# A nanobody against the UPF0235 protein ENK33_02640

A histidine sits in a loop just past the end of a helix in our target, the UPF0235 protein ENK33_02640 from a Desulfobacterales bacterium. The starting binder, a nanobody, surrounds it with residues from its framework and all three CDR loops. Every structure and binding change here is computed, and none comes from an experiment.

Target sequence: MRRLISALPETKKRMSEHPLLAQGCLTPGRDGVLINIYVQPRASRDAFAGIHGESLKLAVTTPPIDGKANERVIKILAKLFHISKSSIILTHGRQSRHKRLLLSGLSLDDVLPVLSKAIN

Starting nanobody: QVQLQESGGGLVQAGGSLRLSCAASGSDASLNVVGWYRQAPGKQRELLASIFSNGSTRYADSVKDRFTISRDNAKNTVYLQINSLKPEDTAVYYCNSLNVRYLGDAYDYWGQGTQVTVSS

A model of the two together, with the target as the first chain:
């Protein structure tokens, strides 16, 4: 059975076309949300700095030592979403500026409104 | 910058209840994710509950049957209903929210909190 596609509200189109989703910065994970982060170390302040390829760019004040940068990214995300650090799993990029993390227990509906302010 | 003010604490008998409030004010008073925390003397601050702008909630296992977090977006206020209080719930209670535009530790403001004292 074929379903007729009606015109969607502009708000619904905007969500489906959101840059964080369209570029692959956020995707659904098994029991959470996968986020791609591009880390800029040695910044003057911690800040999101827009989209860089398939990643959300995150400037951090730490030196580019993998252990310290990883800890800082996890701390920022845990504070931002008020979840435990153990809910944030670094799945890829332990020794790379390109990192992928799982935000366990959250949905895209939880995460997207929070992060959309980071790029606007 | 958002400023948060806690209220509603006090002295209560074991088994009693309190409703704590977290009112937001300031030039950018829209609330992102809000967390409720507590800190007893000599202990580290612990996360109790959090609430997202979409109304989604999370609870620490230690309190999930007794505490309820809620929000009133029109009043820019988040509440924590704390029921069946025990002497070990005695602590200063804090709310916190981190803005995605201001991620550094200097922007992670913690007010004075509201004291909850539970007598046996």
């Amino acid at each position: 059975m074929r379903r007729l596609i009606s015109a969607l509200p502009e708000t619904k189109k905007r969500m489906s076309e959101h840059p964080l989703l369209a570029q692959g910065c956020l995707t659904p994970g098994r029991d959470g949300v996968l986020i791609n982060i591009y880390v800029q170390p040695r910044a003057s302040r911690d800040a999101f700095a827009g989209i860089h390829g398939e990643s959300l760019k995150l400037a951090v004040t730490t030196p580019p030592i993998d252990g310290k940068a990883n800890e800082r990214v996890i701390k920022i995300l845990a504070k931002l979403f008020h979840i435990s650090k153990s809910s944030i799993i670094l799945t890829h990029g332990r020794q790379s500026r390109h990192k992928r993390l799982l935000l366990s227990g959250l949905s895209l509906d939880d995460v997207l409104p929070v992060l959309s302010k980071a790029i606007n | 910058q958002v400023q948060l003010q806690e209220s509603g604490g006090g002295l209560v008998q074991a088994g009693g209840s309190l409703r704590l409030s977290c009112a937001a004010s300031g030039s950018d008073a829209s609330l992102n994710v809000v967390g409720w925390y507590r800190q007893a003397p000599g202990k580290q601050r612990e996360l109790l509950a959090s609430i997202f702008s979409n109304g989604s909630t999370r609870y620490a296992d230690s309190v999930k049957d007794r505490f309820t977090i809620s929000r009133d977006n029109a009043k820019n206020t988040v509440y924590l209903q704390i029921n069946s209080l025990k002497p070990e719930d005695t602590a200063v209670y804090y709310c916190n929210s981190l803005n995605v535009r201001y991620l550094g530790d200097a922007y992670d403001y913690w007010g004075q909190g509201t004291q909850v004292t539970v007598s046996s």

Numbering is sequential along each chain, without an antibody scheme, which makes the histidine His82. Mutations are always in the binder. Each variant is built on, and compared with, the best design so far, called the parent.

## The His82 loop and the Asp110 flank

We begin with Ser56Arg + Asn96Gly. Ser56 in CDR2 hydrogen-bonds to the target's Asp110, while Asn96 in CDR3 rests against the target's His82 and forms a backbone hydrogen bond with it. With this pair, the binder is expected to bind far less tightly. Arg56 gains a salt bridge to Asp110 and a hydrogen bond to the backbone of target Gly105, but Gly96 hardly reaches His82. Lost support for the histidine may be the cost, though either mutation could be responsible.

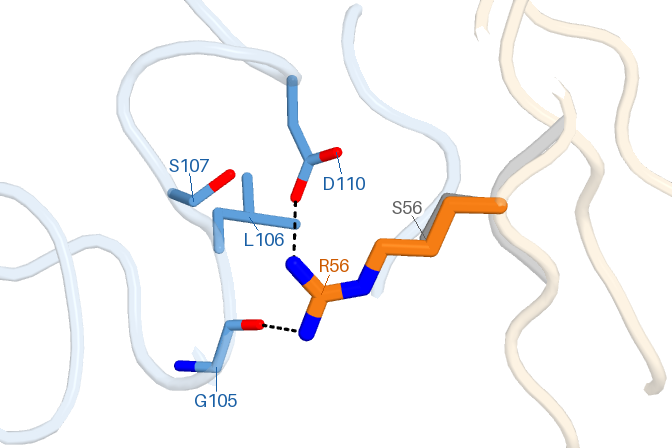
Ser56Arg beside target Gly105, Leu106, Ser107 and Asp110, with the old side chain gray, the new one orange and target residues blue. These views use one predicted model apiece and draw its polar contacts as dashes; a bond that most other predictions lack is treated as absent in the text.

Next comes Phe52Trp + Ser53Gly, in CDR2. Phe52 lies against the target's Leu106 and Asp110, and Ser53 grazes its Pro113. If these mutations are made, binding is likely to be much poorer. The variant has no reliably modelled pose, so we can only suppose that the larger ring does not fit or that glycine loosens the loop.

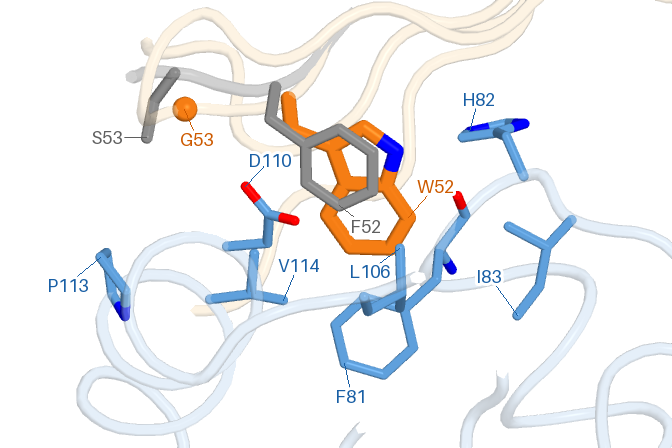
Phe52Trp + Ser53Gly, laid onto the parent's pose, near target Phe81, His82, Leu106 and Asp110.

Val34Met changes a CDR1 residue that only brushes the target's His82. Predicted binding deteriorates sharply versus the parent. Met34 is just as peripheral, but the binder's Tyr37 loses its hydrogen bond to His82, and Asn96 loses its hold there too. A new backbone hydrogen bond from binder Leu103 to target Asp46 does not compensate. Position 34 usually points into a nanobody's core, so a longer side chain may displace the neighbors that meet the target.

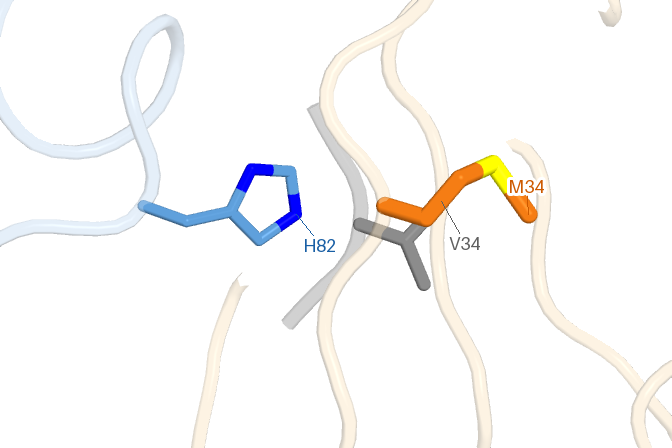
Val34Met and the target's His82.

Also in CDR1 is Asn32Ile + Gly35Val. Asn32 contacts the target's Val114, and Gly35 lies at the fringe of its His82. Edited this way, the binder is predicted to bind much less strongly. No dependable pose emerges. Valine may crowd the space near the histidine, or isoleucine may suit position 32 poorly.

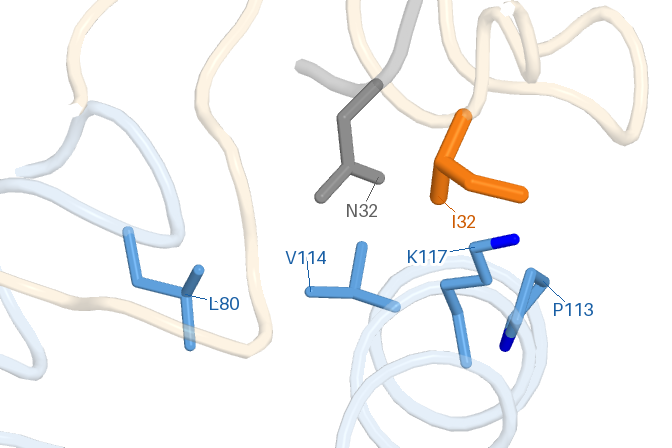
Asn32Ile among target Leu80, Pro113, Val114 and Lys117.

Arg58Leu replaces a CDR2 arginine that hydrogen-bonds to the backbone of target Gly105. With this mutation, the binder likely ranks far below the parent. Its placement on the target becomes uncertain. Leucine is shorter and its side chain cannot donate a hydrogen bond, which suggests that this edge needs a long polar residue.

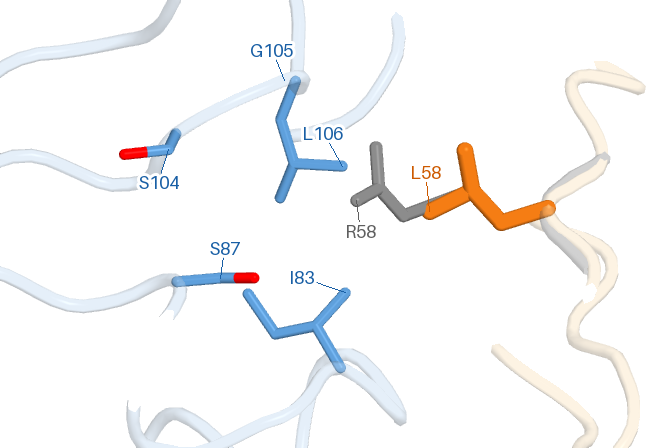
Arg58Leu, laid onto the parent's pose, with target Ile83, Ser87, Ser104, Gly105 and Leu106.

## CDR3 and the surfaces around it

Val100Pro alters a CDR3 residue nestled among the target's Phe48, Leu80, Val114, Lys117 and Ala118. For predicted binding, the mutation is beneficial, and this variant becomes the parent. Pro100 gives up Phe48 but keeps the other neighbors, so added contact does not explain the gain. Proline is compact and nonpolar, as this patch appears to require, and its ring may steady the loop in this setting.

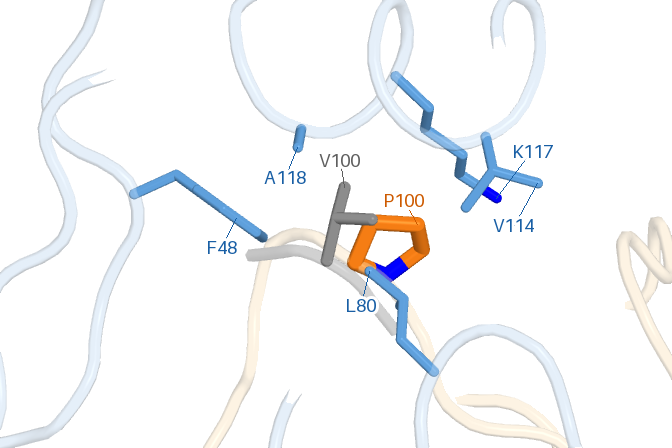
Val100Pro among target Phe48, Leu80, Val114, Lys117 and Ala118.

Val34Leu + Ser97Gly changes a CDR1 and a CDR3 residue, both only skimming the target's His82. With this pair, the binder is expected to bind less tightly. The new residues stay marginal, and the changes appear elsewhere. Binder Phe52 reaches target Phe81 and binder Asn96 hydrogen-bonds to target Lys79, but Val33 loses its backbone hydrogen bond to His82, and the binder's Asp105 loses its salt bridges to target Arg72 and Lys79. Extra bulk at 34 or extra flexibility at 97 could be shifting the loops.

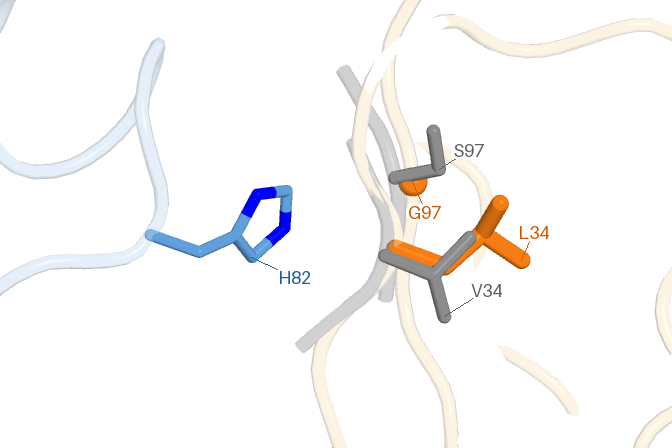
Val34Leu + Ser97Gly and the target's His82.

Now consider Arg58Tyr + Asp108Arg. In the current parent, Arg58 lies along the target's Ile83, Gly105 and Leu106 and hydrogen-bonds to the Gly105 backbone. Asp108 in CDR3 forms a salt bridge with target Lys79. If both mutations are made, binding is likely to be far poorer, and the modelled complex is too uncertain to read. Both are plausible causes: tyrosine lacks arginine's charge and flexible reach, and Arg108 would face a lysine with a like charge.

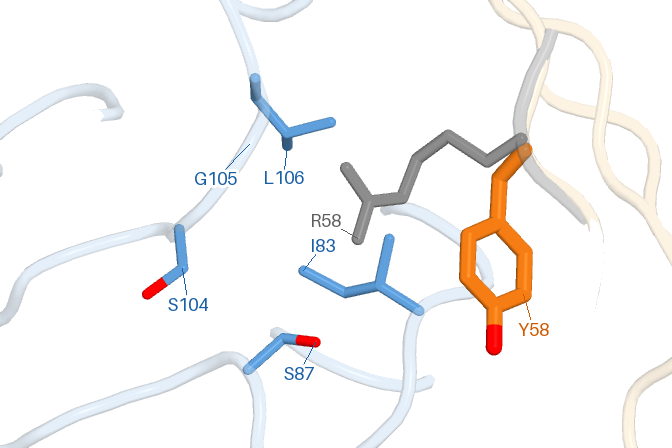
Arg58Tyr, laid onto the parent's pose, with target Ile83, Ser87, Ser104, Gly105 and Leu106.

Gly104Glu adds an acid in CDR3, where glycine makes only glancing contact with the target's Asp46 and Arg72. Predicted binding holds steady versus the parent, which is retained. Glu104 does form a salt bridge with target Arg45. At an exposed rim, such a pair may gain little more than it costs to pull the charges away from water.

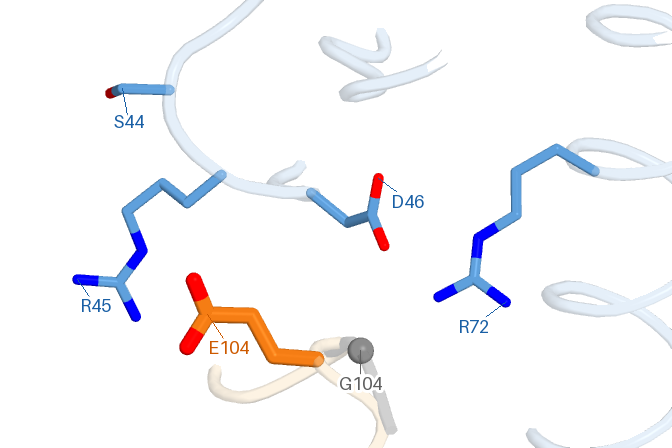
Gly104Glu near target Ser44, Arg45, Asp46 and Arg72.

## CDR1 and the edges of the site

Val34Arg returns to the valine on the outskirts of the target's His82. So edited, the binder is predicted to bind less strongly. Arg34 makes no more use of the histidine than valine does, and the only addition is contact between binder Phe52 and target Phe81. The contacts do not explain the loss. However, Met, Leu and Arg are all larger than valine, consistent with limited room inside the nanobody.

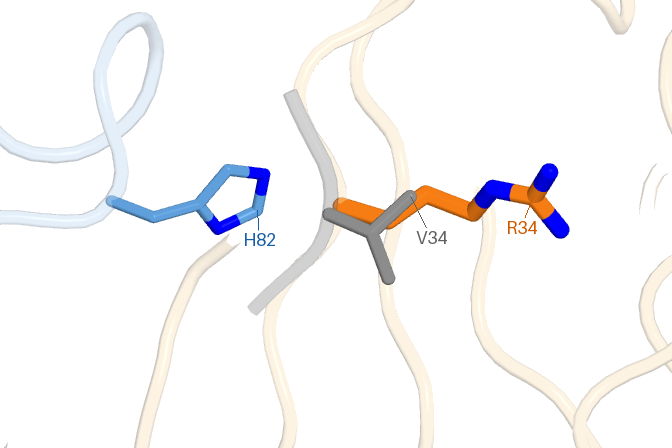
Val34Arg and the target's His82.

Asp28Ile changes a CDR1 residue with no lasting contact with the target. The variant likely ranks alongside the parent as a binder, and it is not carried forward. Ile28 also stays clear of the target. Binder Val33 and Asn96 lose their backbone hydrogen bonds to target His82 at no evident cost, so those bonds alone probably do not account for the earlier losses.

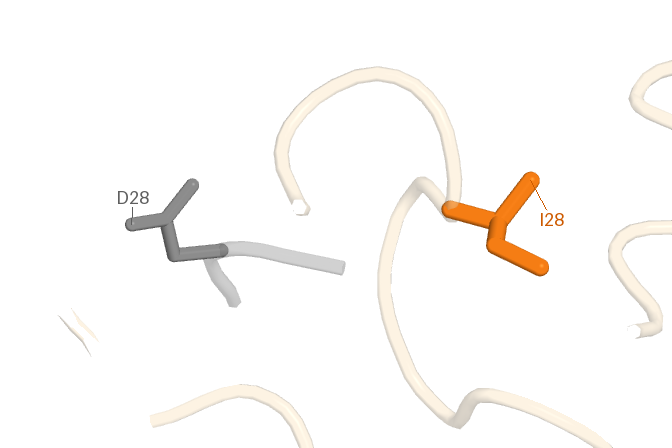
Asp28Ile, with the parent laid onto the new pose and no target residue close enough to draw.

In Asn54Gly + Tyr102Arg, the CDR2 asparagine hydrogen-bonds to the target's Asp110 and the backbone of its Asp109, while the CDR3 tyrosine has no stable partner. For predicted binding, the pair is inconsequential, and the parent stays. Neither new residue engages the target, although binder Arg101 gains contact with target Ala118. Asn54's bonds seem dispensable, perhaps because the binder's Ser56 also serves Asp110.

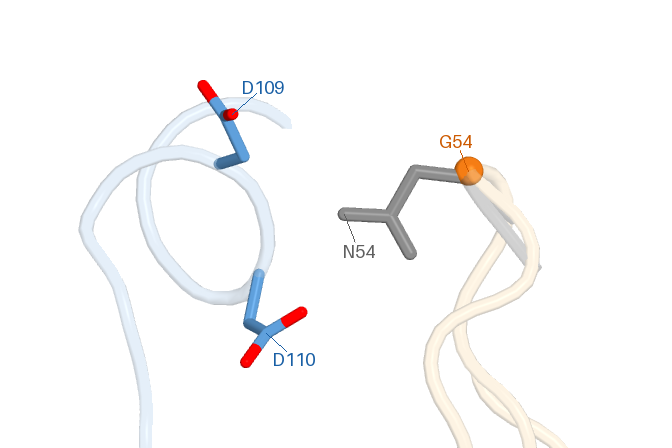
Asn54Gly beside target Asp109 and Asp110.

Gly104Asp puts a shorter acid at the glycine bordering the target's Asp46 and Arg72. With it, the binder is expected to bind about as tightly, and the parent is again unchanged. Asp104 leans on target Arg45 and hydrogen-bonds to the Asp46 backbone, but it also sits near Asp46's negative charge. Binder Phe52 and Arg101 pick up contacts, while Pro100 slips off target Val114. These effects may cancel, or this rim may simply contribute little.

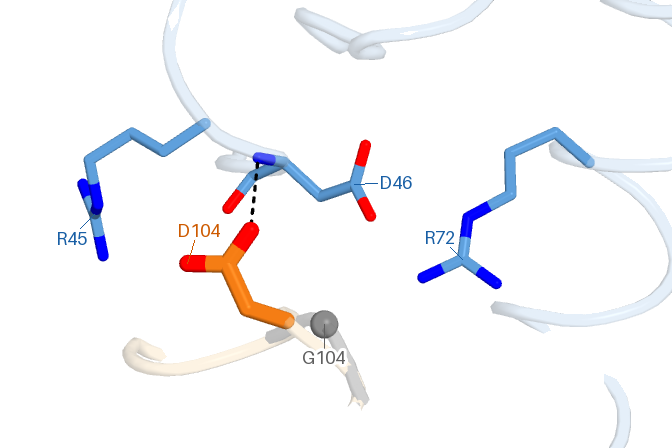
Gly104Asp near target Arg45, Asp46 and Arg72.

## The helix from Asp109 to Ala118

Asn32Asp + Asn54Ser changes residues at separate points along this target helix. Asn32 touches its Val114, and Asn54 hydrogen-bonds to its Asp110 and Asp109 backbone. If these mutations are made, binding is likely to be better, and the variant becomes the parent.

Asp32 rests against target Pro113 and Val114 and forms a salt bridge with Lys117. Ser54 contacts Asp109 and keeps a hydrogen bond to Asp110. Nearby, binder Val33 gains Val114 but loses its backbone bond to His82, and Arg58 moves its hydrogen bonding from target Gly105 to Ser87 and the Ser104 backbone. The salt bridge is an attractive explanation, since position 54 appears tolerant, but neither mutation is tested alone.

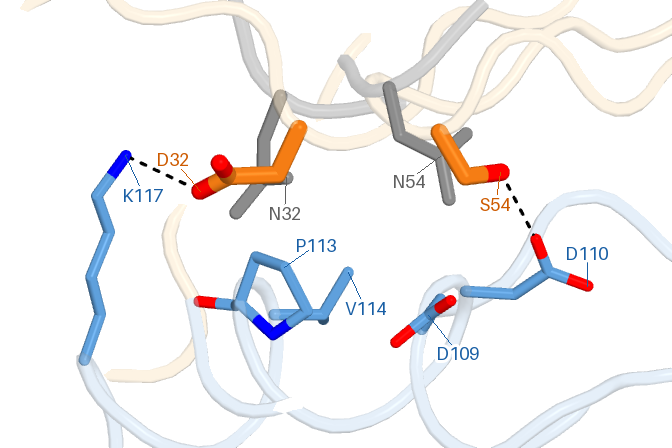
Asn32Asp + Asn54Ser along target Asp109, Asp110, Pro113, Val114 and Lys117.

Val33Ala + Pro100Val trims one nonpolar residue and restores another. Val33 contacts the target's Phe81, His82 and Val114, while Pro100 contacts its Leu80, Val114, Lys117 and Ala118. Predicted binding stays level with the parent, which is kept. Ala33 trades its packing for a backbone hydrogen bond to His82, and Val100 regains Phe48 but lets go of Val114. Binder Arg58 recovers its bond to target Gly105, while Tyr37 and Arg101 lose contacts. Proline's advantage may depend on its surroundings, or Ala33 may offset its removal.

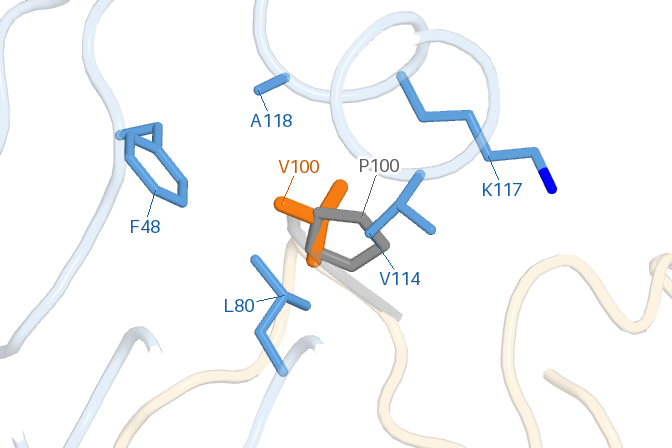
Pro100Val among target Phe48, Leu80, Val114, Lys117 and Ala118.

In Asp28Thr + Ser56Arg, Asp28 now lies at the margin of the target's Lys117, and Ser56 hydrogen-bonds to its Asp110. With these edits, the binder is predicted to bind less strongly. Thr28 has no persistent contact. Arg56 again bridges to Asp110 and hydrogen-bonds to the target's Gly105 backbone, adding Ser107. Meanwhile, binder Val33, Ser54 and Arg101 lose contact with target Val114, Asp109 and Asn120, respectively. Both Arg56 variants fare worse, hinting that its bulk disturbs the fit, though each carries another mutation.

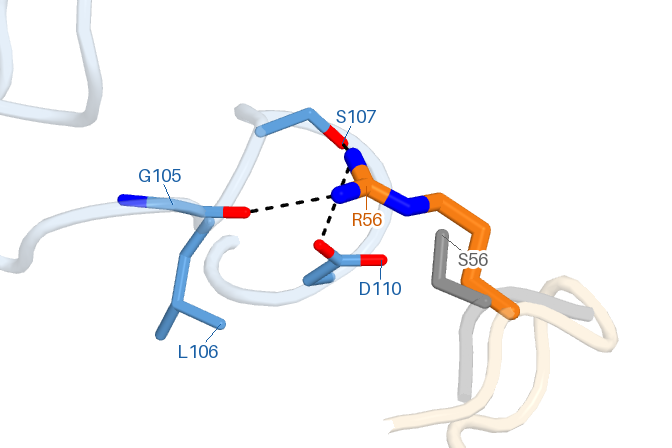
Ser56Arg beside target Gly105, Leu106, Ser107 and Asp110.

## The whole interface

The best design carries Asn32Asp + Asn54Ser + Val100Pro. It is predicted to bind far better than the starting nanobody, and its interface is modelled with confidence.

Final nanobody: QVQLQESGGGLVQAGGSLRLSCAASGSDASLDVVGWYRQAPGKQRELLASIFSSGSTRYADSVKDRFTISRDNAKNTVYLQINSLKPEDTAVYYCNSLNPRYLGDAYDYWGQGTQVTVSS

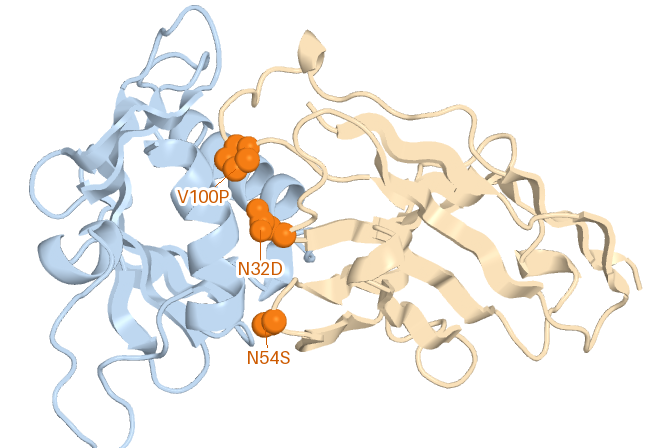
The final complex, with the target pale blue, the binder pale orange and side chains that differ from the start as orange spheres.

The predictions favor a binder that encloses the target's His82 with Tyr37, Leu47, Ser50 and Asn96, backed by a small residue such as valine at 34. The target's nonpolar surface suits binder Phe52 against Phe81 and Leu106, Leu98 against Leu80, and Leu103 against Phe48 and Ile76, though the leucines are untested. Position 100 favors a compact nonpolar residue, with proline ahead in the direct comparison.

Around this center, the favored design places acids opposite the target's lysines: Asp32 at Lys117, and Asp105 and Asp108 at Lys79. It offers small hydrogen-bonding serines at 54 and 56 to the target's Asp110, and keeps the long, polar Arg58 for the edge near target Ser87 and Ser104.

The predictions argue against enlarging position 34 or replacing Arg58. Less certainly, because these mutations come in pairs, they discourage bulkier residues at 35, 52 and 56, isoleucine at 32, glycine at 53, 96 or 97, and a positive charge at 108. Positions 28, 102 and 104 offer no predicted gain with the residues tried, even where an acid at 104 adds a salt bridge.